User: The target is methyltransferase-like protein 27 from Syngnathinae.

Target sequence: MSSAEARTLEMAKDVIQSVHVHSSVADQIHFYDRWAQTYEQDVELIEYRAPALAADRVSAHFSGERRASAPVLDVACGTGLVAKTMEREGFRHFVGVDCSEGMLRSARRSGLYRELKTAVLGDQPLPVPSGEFKVVMTVGALSASHIPAKAIRELCRAAEQGGLVCMTARSNRDNLDYKAALEGEMKQMEDEGLWRRVDVTHVTEWERGVTDHERGYIPGCVYLFQKL

Starting minibinder: GSQKVKKGDYTLTIYPMPTDDPDEAYVLFKITDKDGNKLFGFNEVDPADNISKIPVDDFELDDKGDYIIVTYSNGLTLPLKILKR

Backbone model:
């Protein structure tokens, strides 16, 4: 088939850059609903690696047998890329949460999630019990336009004692102020005795940059904490 | 498909945003000025016509900068919402 209407790198960068424009929560939800069918194509074009990088760091802490029994919460799950990458590593039990019904319809078609729940992430508690999950993940969602930094306390609440919380964040210039607030919240939670830092993995070639001042790859981080 | 329309120092680029409902006609637009500055936006409502398939004849920013007003070749005039930081 001719690629006359094929998605291009220029289009993918424009679509992704438009998501970083912070308008209203309702506008963001409507945007993701409309984007769900082409989302995976677009993020592939920018070489989006965060789901695989996060899955690798979490997997390193589990034997294969323990992976199969571990309940995983996937916060801001989107179309389900995290569950797909974690499933390849031997994890089998996923609960997903996202604000977009369109994204959740795609995640449901994967067949990987035991349960999918709609929630606006930020000021409200996650729609899950405290202490239920051995692994809690949020990938590609920690930025000023998406989840406020203080919401990471809910990730910790959802984890069981001794459970792991995995978070990712772009480290490009446009996200550095948010990242500083995020790391401040992480440290405050450590000082309060809520969790301990297990690992921070810095990656120089995280994904392609989508702005004009980012001509190649941007850096990013995987954060891994253990609930105390 | 995708469209580009020039008017003076501005270029409007329109991208289709297909959903799992083939009757839905959503688009993402970008306006670029001669210096490379960009504005993004979308149609808030699904119009009766499938605007992803209708050529654009003209566009104009509204007085407040909240919308662009797009004129299609079939005569439809539609405001598309500008995303704001």
């Amino acid at each position: 088939m001719s690629s006359a209407e094929a998605r291009t790198l220029e289009m993918a960068k424009d679509v992704i850059q438009s998501v970083h424009v912070h308008s209203s929560v309702a506008d963001q939800i409507h945007f993701y609903d409309r984007w769900a069918q082409t989302y995976e194509q677009d993020v592939e074009l920018i070489e989006y690696r965060a789901p695989a990088l996060a899955a690798d760091r979490v997997s390193a802490h589990f034997s294969g047998e323990r992976r199969a029994s571990a309940p995983v919460l996937d916060v801001a799950c989107g179309t389900g890329l995290v569950a797909k990458t974690m499933e390849r590593e031997g994890f089998r039990h996923f609960v997903g949460v996202d604000c977009s019904e369109g994204m959740l319809r795609s995640a449901r078609r994967s067949g990987l999630y035991r349960e999918l729940k709609t929630a606006v992430l930020g000021d409200q508690p996650l729609p899950v019990p405290s202490g239920e999950f051995k692994v809690v993940m949020t990938v590609g969602a920690l930025s000023a336009s998406h989840i406020p930094a203080k919401a990471i306390r809910e990730l910790c609440r959802a984890a069981e004692q001794g459970g792991l919380v995995c978070m990712t964040a772009r480290s490009n210039r446009d996200n550095l102020d948010y990242k500083a607030a995020l790391e401040g919240e992480m440290k405050q939670m450590e000082d309060e005795g809520l969790w301990r830092r297990v690992d921070v993995t810095h990656v120089t070639e995280w994904e392609r940059g989508v702005t004009d001042h980012e001509r190649g790859y941007i850096p990013g981080c995987v954060y891994l904490f253990q609930k105390l | 498909g995708s469209q580009k329309v020039k008017k003076g120092d501005y270029t409007l680029t329109i991208y289709p945003m297909p959903t799992d409902d083939p009757d839905e006609a959503y688009v993402l637009f970008k306006i670029t000025d001669k210096d490379g500055n960009k504005l993004f936006g979308f149609n808030e409502v699904d119009p009766a016509d499938n605007i992803s398939k209708i050529p654009v004849d003209d566009f104009e920013l509204d007085d407040k900068g909240d919308y662009i007003i797009v004129t299609y070749s079939n005569g439809l005039t539609l405001p598309l919402k500008i995303l704001k930081r």

Expert: Every structure and binding outcome here is a prediction from modelling, not a measurement.

User: Is the interaction with the target likely to be reinforced by changing the binder's Pro16 to Asp?

Expert: No, it is likely to be severely undermined. Pro16, in strand 2, only grazes the target's Arg7, yet with Asp no reliable bound arrangement emerges. Proline's rigid ring may matter more for shaping the backbone than for contact.

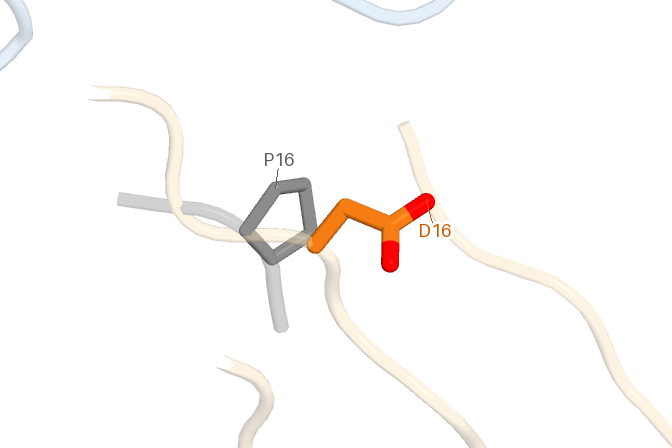
Pro16 to Asp, with no target residue near enough to draw; close-ups show old side chains in gray, new ones in orange and target residues in blue. Throughout, dashed lines are the polar contacts of just the one model drawn; the text follows the consensus of the predictions, so the two can differ.

User: Is Lys4 to Leu deleterious to binding?

Expert: No, it is predicted to be neutral. Lys4, in strand 1, forms a salt bridge with the target's Glu10, while Leu makes no lasting contact. That charge pair seems dispensable, and the starting design stays.

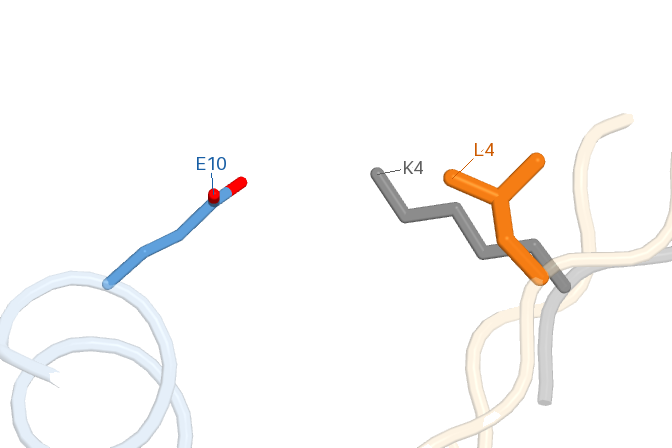
Lys4 to Leu, with the target's Glu10.

User: Does Ser2 to Met make a better binder than the best design so far?

Expert: No, a much poorer one is predicted. In this loop, Ser brushes the target's Met11 and Met brushes its Glu5, which explains little. Elsewhere, despite some new packing, the binder's Asp20 loses its salt bridge to the target's Arg105, and the binder's Leu28 leaves the target's Ser18.

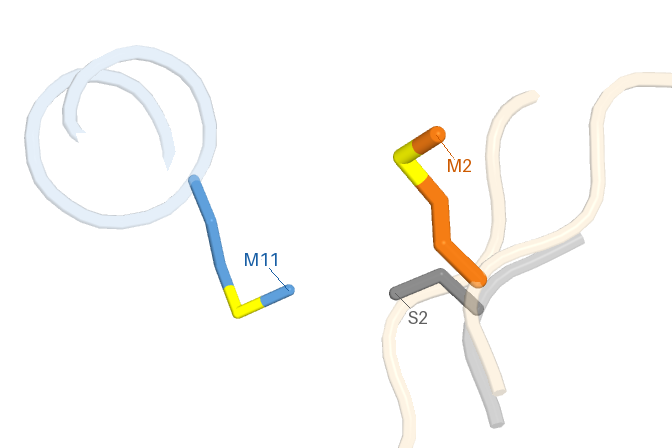
Ser2 to Met, with the target's Met11.

User: What happens to binding with Lys81 to Pro?

Expert: Predicted binding increases, making this the best design so far. Lys81, in strand 7, pairs with the target's Asp27, whereas Pro has no stable contact. However, the binder's Glu24 gains a salt bridge to the target's Arg34, and the binder's Tyr26 now hydrogen bonds to that arginine and packs against the target's His30. The binder's Asn43 loses its backbone hydrogen bond to Arg34. The benefit may come from this rearrangement.

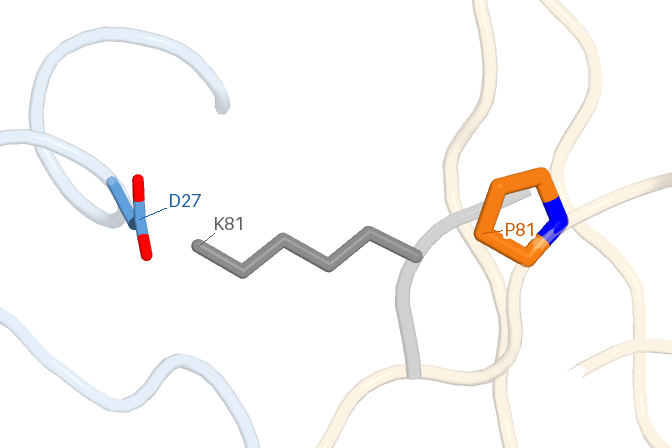
Lys81 to Pro, with the target's Asp27.

User: Evaluate Thr19 to Val, Asp20 to Glu and Val56 to Glu together, on the Pro81 design.

Expert: They probably underperform it by a wide margin. All lie in loops. Val19 rests against the target's Arg34 as Thr does, Glu20 trades the target's Arg105 for Arg109, and position 56 stays off the interface. The binder's Ser2 loses its hydrogen bonds to the target's Glu5, and Glu24 loses its Arg34 bridge. No single substitution can be blamed.

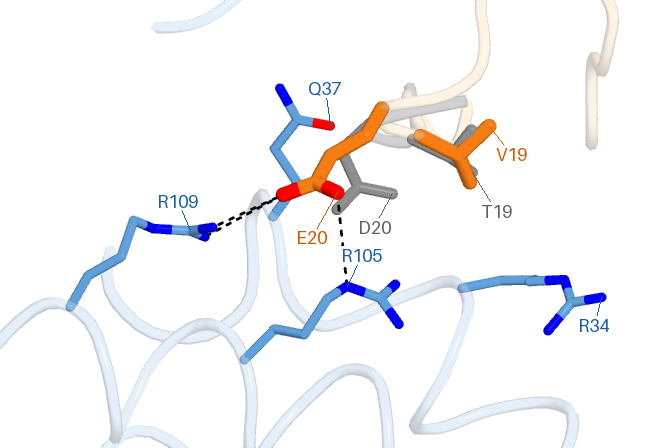
Asp20 to Glu and Thr19 to Val, with the target's Arg34, Gln37, Arg105 and Arg109.

User: Is the interaction likely to be reinforced by Pro16 to Asp now that Pro81 is present?

Expert: No, it is again likely to be badly undermined. Pro16 lightly touches the target's Glu5 and Arg7, while Asp grazes its Met11. The binder shifts, its Met17 leaving the target's Phe31 and its Asp20 leaving the target's Arg105. This suggests that proline positions the neighbouring loop.

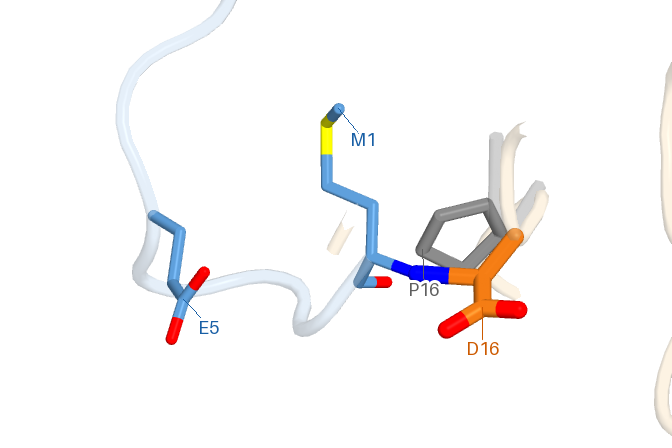
Pro16 to Asp, with the target's Met1 and Glu5.

User: Is Phe40 to Leu deleterious?

Expert: Yes, it is predicted to be strongly deleterious. Phe40, in strand 4, lies against Asp14, Gln17 and Ser18 on a target helix. Leu keeps Gln17 and Ser18 but loses Asp14, which the binder's Leu28 picks up. A smaller hydrophobic side chain apparently cannot replace the broad ring.

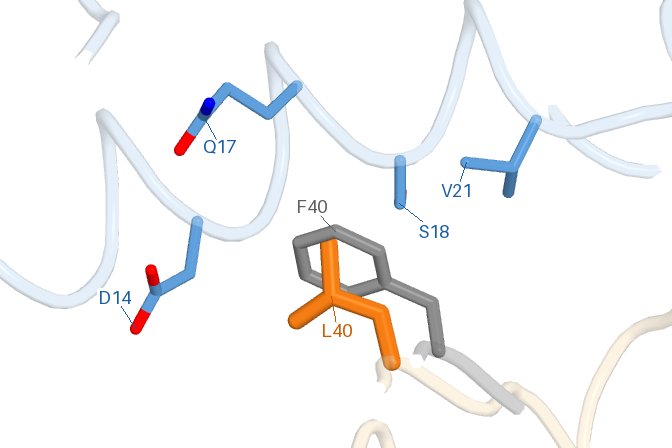
Phe40 to Leu, with the target's Asp14, Gln17, Ser18 and Val21.

User: Does Phe40 to Gln give a better binder?

Expert: No, a far poorer one is expected. Gln abandons the ring's helix patch for the target's Val21. Although Tyr26 gains a hydrogen bond to the target's His30, the binder's Met17 and Thr19 lose their packing on the target's Val15 and Arg34, respectively. Polar as that patch is, it seems to prefer a flat, nonpolar cover.

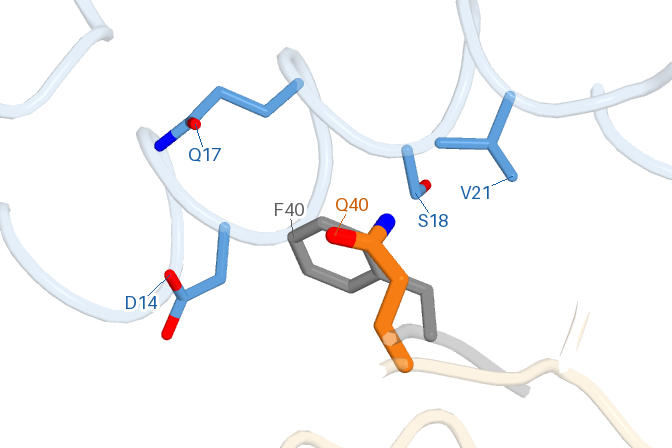
Phe40 to Gln, with the target's Asp14, Gln17, Ser18 and Val21.

User: What happens with Tyr26 to Phe, Leu28 to His and Lys84 to Arg?

Expert: Predicted binding decreases sharply. In strand 3, Phe26 still packs against the target's Arg34 but lacks the hydroxyl for hydrogen bonding, and it leaves the target's His30. Nearby, His28 adds the target's Asp14 and Phe31 to leucine's Val15 and Ser18, and hydrogen bonds to Ser18. Loop position 84 only skims the target either way. The binder's Met17 loses Val15 and Phe31, so His28 may be crowding it out, though this step cannot separate the causes.

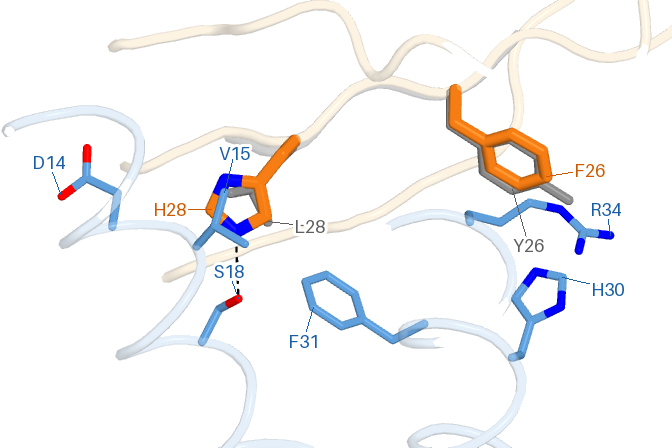
Leu28 to His and Tyr26 to Phe, with the target's Asp14, Val15, Ser18, His30, Phe31 and Arg34.

User: Evaluate Pro16 to Asp, Thr19 to Val and Asp20 to Glu against the best design so far.

Expert: They probably fall far short of it. The binder shifts, and none of these positions keeps a steady contact, so Thr19's packing on the target's Arg34 and Asp20's bridge to its Arg105 disappear. Asp16 is the natural suspect, since it is so damaging alone.

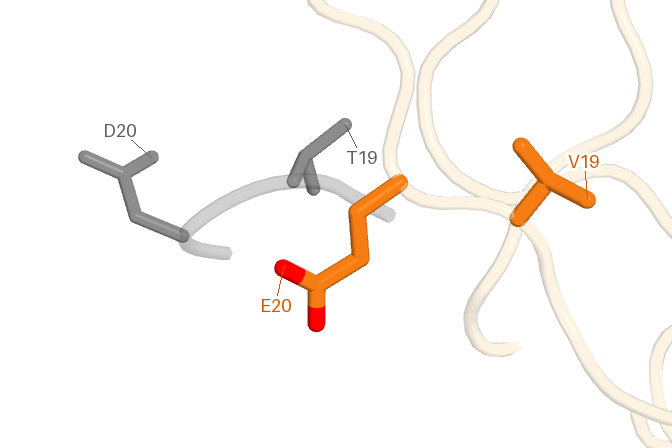
Asp20 to Glu and Thr19 to Val, with the old binder laid onto the new pose and no target residue near enough to draw.

User: Is the interaction likely to be reinforced by Leu28 to Ile?

Expert: No, it is likely to be undermined. Ile keeps the target's Val15 but swaps its Ser18 for Phe31. Meanwhile the binder's Met17 loses both Val15 and Phe31, and Thr19 comes off the target's Arg34. Leu and Ile are equal in size, so shape is probably what lets Leu share this patch with Met17.

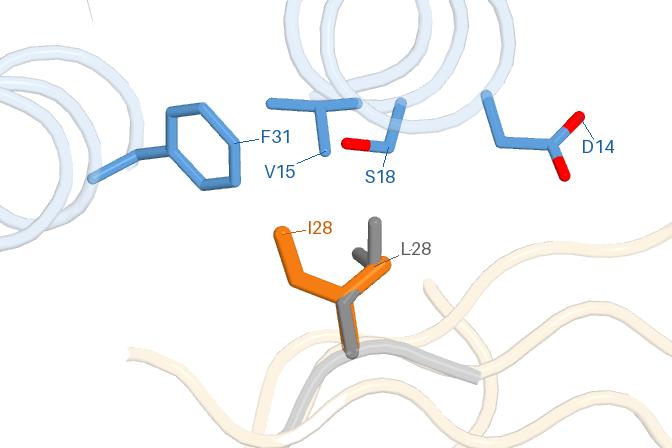
Leu28 to Ile, with the target's Asp14, Val15, Ser18 and Phe31.

User: Is combining Thr19 to Val, Asp20 to Glu and Leu39 to Tyr deleterious?

Expert: No, it is predicted to be advantageous, and all three join Pro81 in the best design so far. Val19 maintains the packing on the target's Arg34, and Glu20, longer than Asp, reaches the target's Arg109 as well as Arg105. Position 39, in strand 4, has no steady contact before or after, and the binder's Lys38 loses a hydrogen bond to the target's Gln17. Glutamate's reach is a plausible benefit, but Val19 and Glu20 fare badly alongside Glu56 or Asp16, so the credit belongs to the combination.

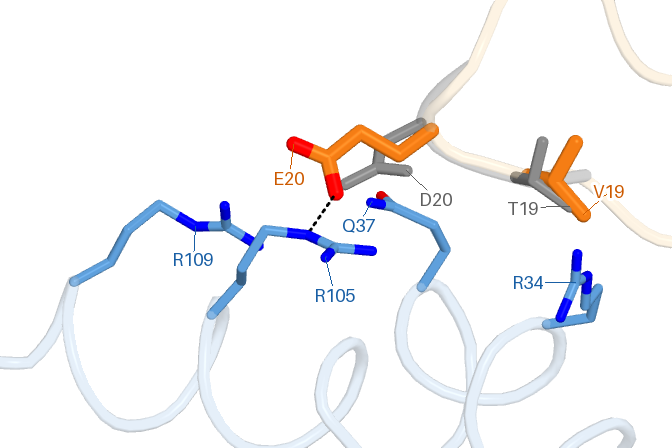
Asp20 to Glu and Thr19 to Val, with the target's Arg34, Gln37, Arg105 and Arg109.

User: Do Pro16 to Ala, Met17 to Phe and Phe40 to His make a better binder than that?

Expert: No, a much poorer one is predicted. Ala16 loses proline's light touch on the target's Glu5. Phe17 keeps methionine's partners on the target, Val15, Phe31 and Trp35, and adds Arg34. His40, like Gln before it, leaves the helix patch for the target's Val21. Positions 16 and 40 are both sensitive on their own, so this says little about Phe17.

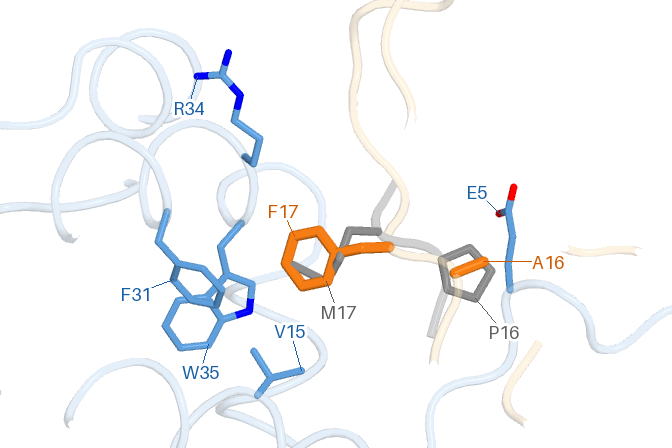
Met17 to Phe and Pro16 to Ala, with the target's Glu5, Val15, Phe31, Arg34 and Trp35.

User: What happens to binding with Pro55 to Thr?

Expert: Predicted binding stays put, so Pro55 remains. Neither residue in this loop has a lasting contact with the target, and unlike at position 16, the proline appears replaceable.

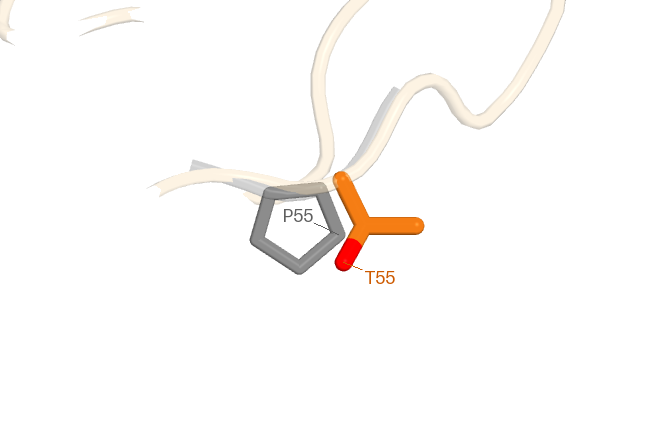
Pro55 to Thr, with no target residue near enough to draw.

User: Evaluate Gln3 to His against the best design so far.

Expert: It probably matches that design and is not kept. This strand 1 position does not engage the target either way. The binder's Leu28 gains packing on the target's Ser18 and Glu24 loses its bridge to the target's Arg34, with little net effect.

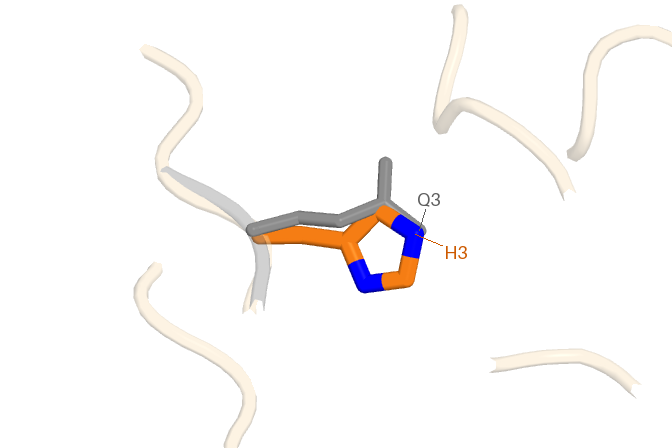
Gln3 to His, with no target residue near enough to draw.

User: Is the interaction likely to be reinforced by Leu28 to Arg, Phe42 to Trp and Arg85 to Lys?

Expert: No, it is likely to be greatly undermined. Arg28 keeps the target's Val15 and adds Phe31, but brings positive charge close to the target's Arg7. In strand 4, Trp42 retains phenylalanine's packing on the target's His30, Phe31 and Arg34 and hydrogen bonds to its His22. Terminal residue 85 moves from the target's Ser23 to Val21. The binder's Met17 also loses the target's Trp35. Charge repulsion is a plausible cause, though it is not isolated here.

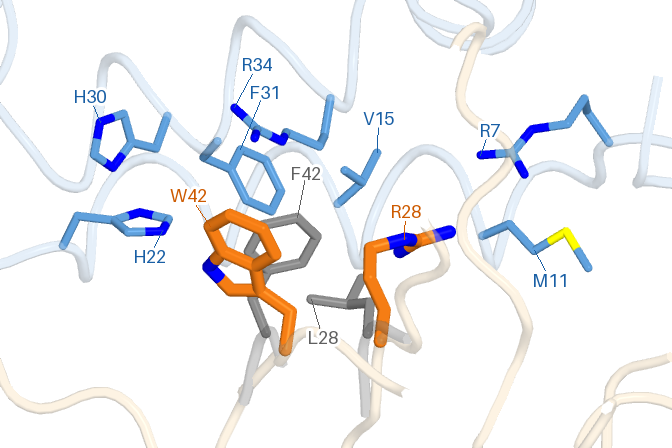
Phe42 to Trp and Leu28 to Arg, with target residues including Arg7, Val15, His22, His30, Phe31 and Arg34.

User: Is Ile82 to Leu deleterious?

Expert: No, it is predicted to be neutral, and Ile82 stays. Neither side chain in this loop holds on to the target. The binder's Leu28 gains packing on the target's Ser18, without evident benefit.

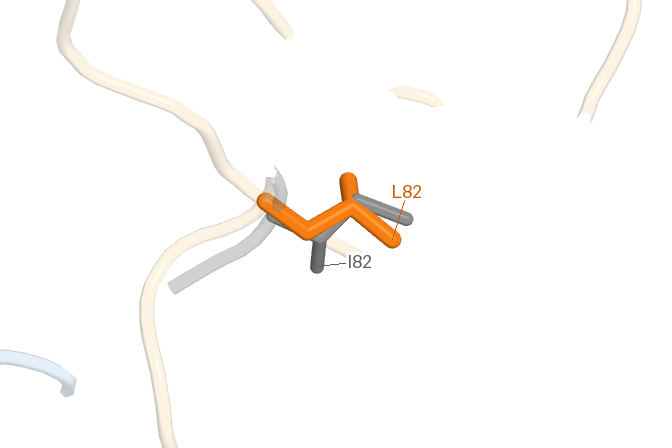
Ile82 to Leu, with no target residue near enough to draw.

User: Do Tyr15 to Asn, Glu24 to Asp and Leu28 to Val give a better binder?

Expert: No, a far poorer one is expected. Tyr15, in strand 2, packs against the target's Met11 and Asp14 and hydrogen bonds to Asp14, while Asn keeps only Met11. In its loop, Asp24 loses the bridge to the target's Arg34. Val28 still touches the target's Val15. Every side chain is shortened, so lost reach may be the cause, though the blame cannot be divided.

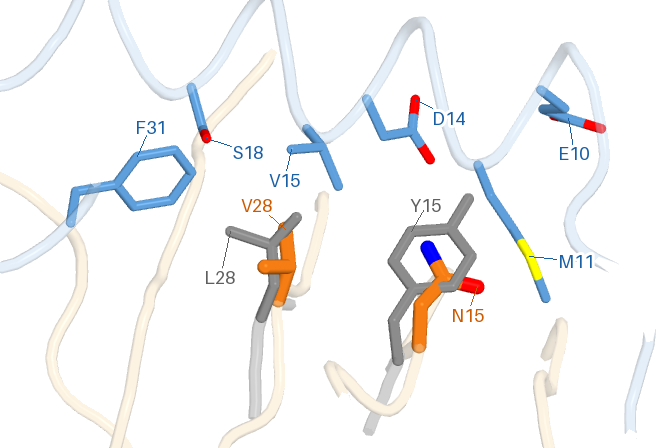
Leu28 to Val and Tyr15 to Asn, with target residues including Met11, Asp14, Val15 and Ser18.

User: Which design is best overall, and what does this target want?

Expert: The best carries Thr19 to Val, Asp20 to Glu, Leu39 to Tyr and Lys81 to Pro. It is predicted to bind better than the start, with a confidently modelled interface.

Final sequence: GSQKVKKGDYTLTIYPMPVEDPDEAYVLFKITDKDGNKYFGFNEVDPADNISKIPVDDFELDDKGDYIIVTYSNGLTLPLPILKR

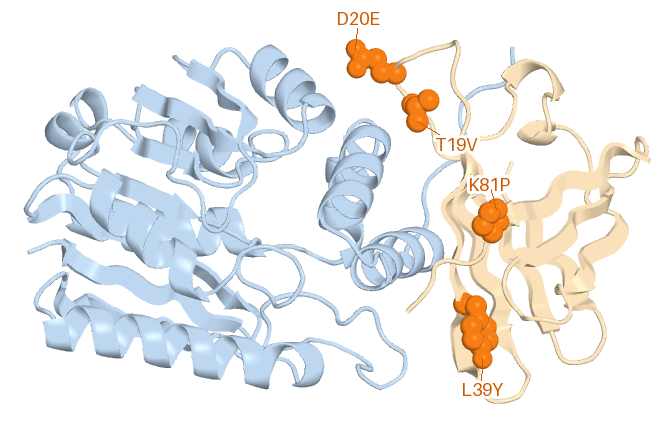
The whole final complex, with the target in pale blue, the binder in pale orange and side chains that differ from the start as orange spheres.

The predictions favor nonpolar cover over the target's helices. The clearest preferences are the binder's Phe40 over the target's Asp14, Gln17 and Ser18, and Leu28 against the target's Val15. Pro16 also matters, probably by positioning Met17 against the target's Val15, Phe31 and Trp35. The binder's Phe42 covers the target's His30, Phe31 and Arg34.

Around that core, they favor tyrosines at 15 and 26, which pack and hydrogen bond to the target's Asp14 and Arg34, respectively, and Glu20 facing its Arg105 and Arg109, though these positions are only changed in combinations. Salt bridges vary in value: Lys4's is expendable, and Pro81 does better than the lysine that pairs with the target's Asp27.

The predictions argue against Asp at 16, Met at 2, smaller or polar residues at 40, Ile at 28 and, less certainly, positive charge there near the target's Arg7. Above all, they favor preserving the existing packing, since new contacts often arrive while a neighbour loses its own.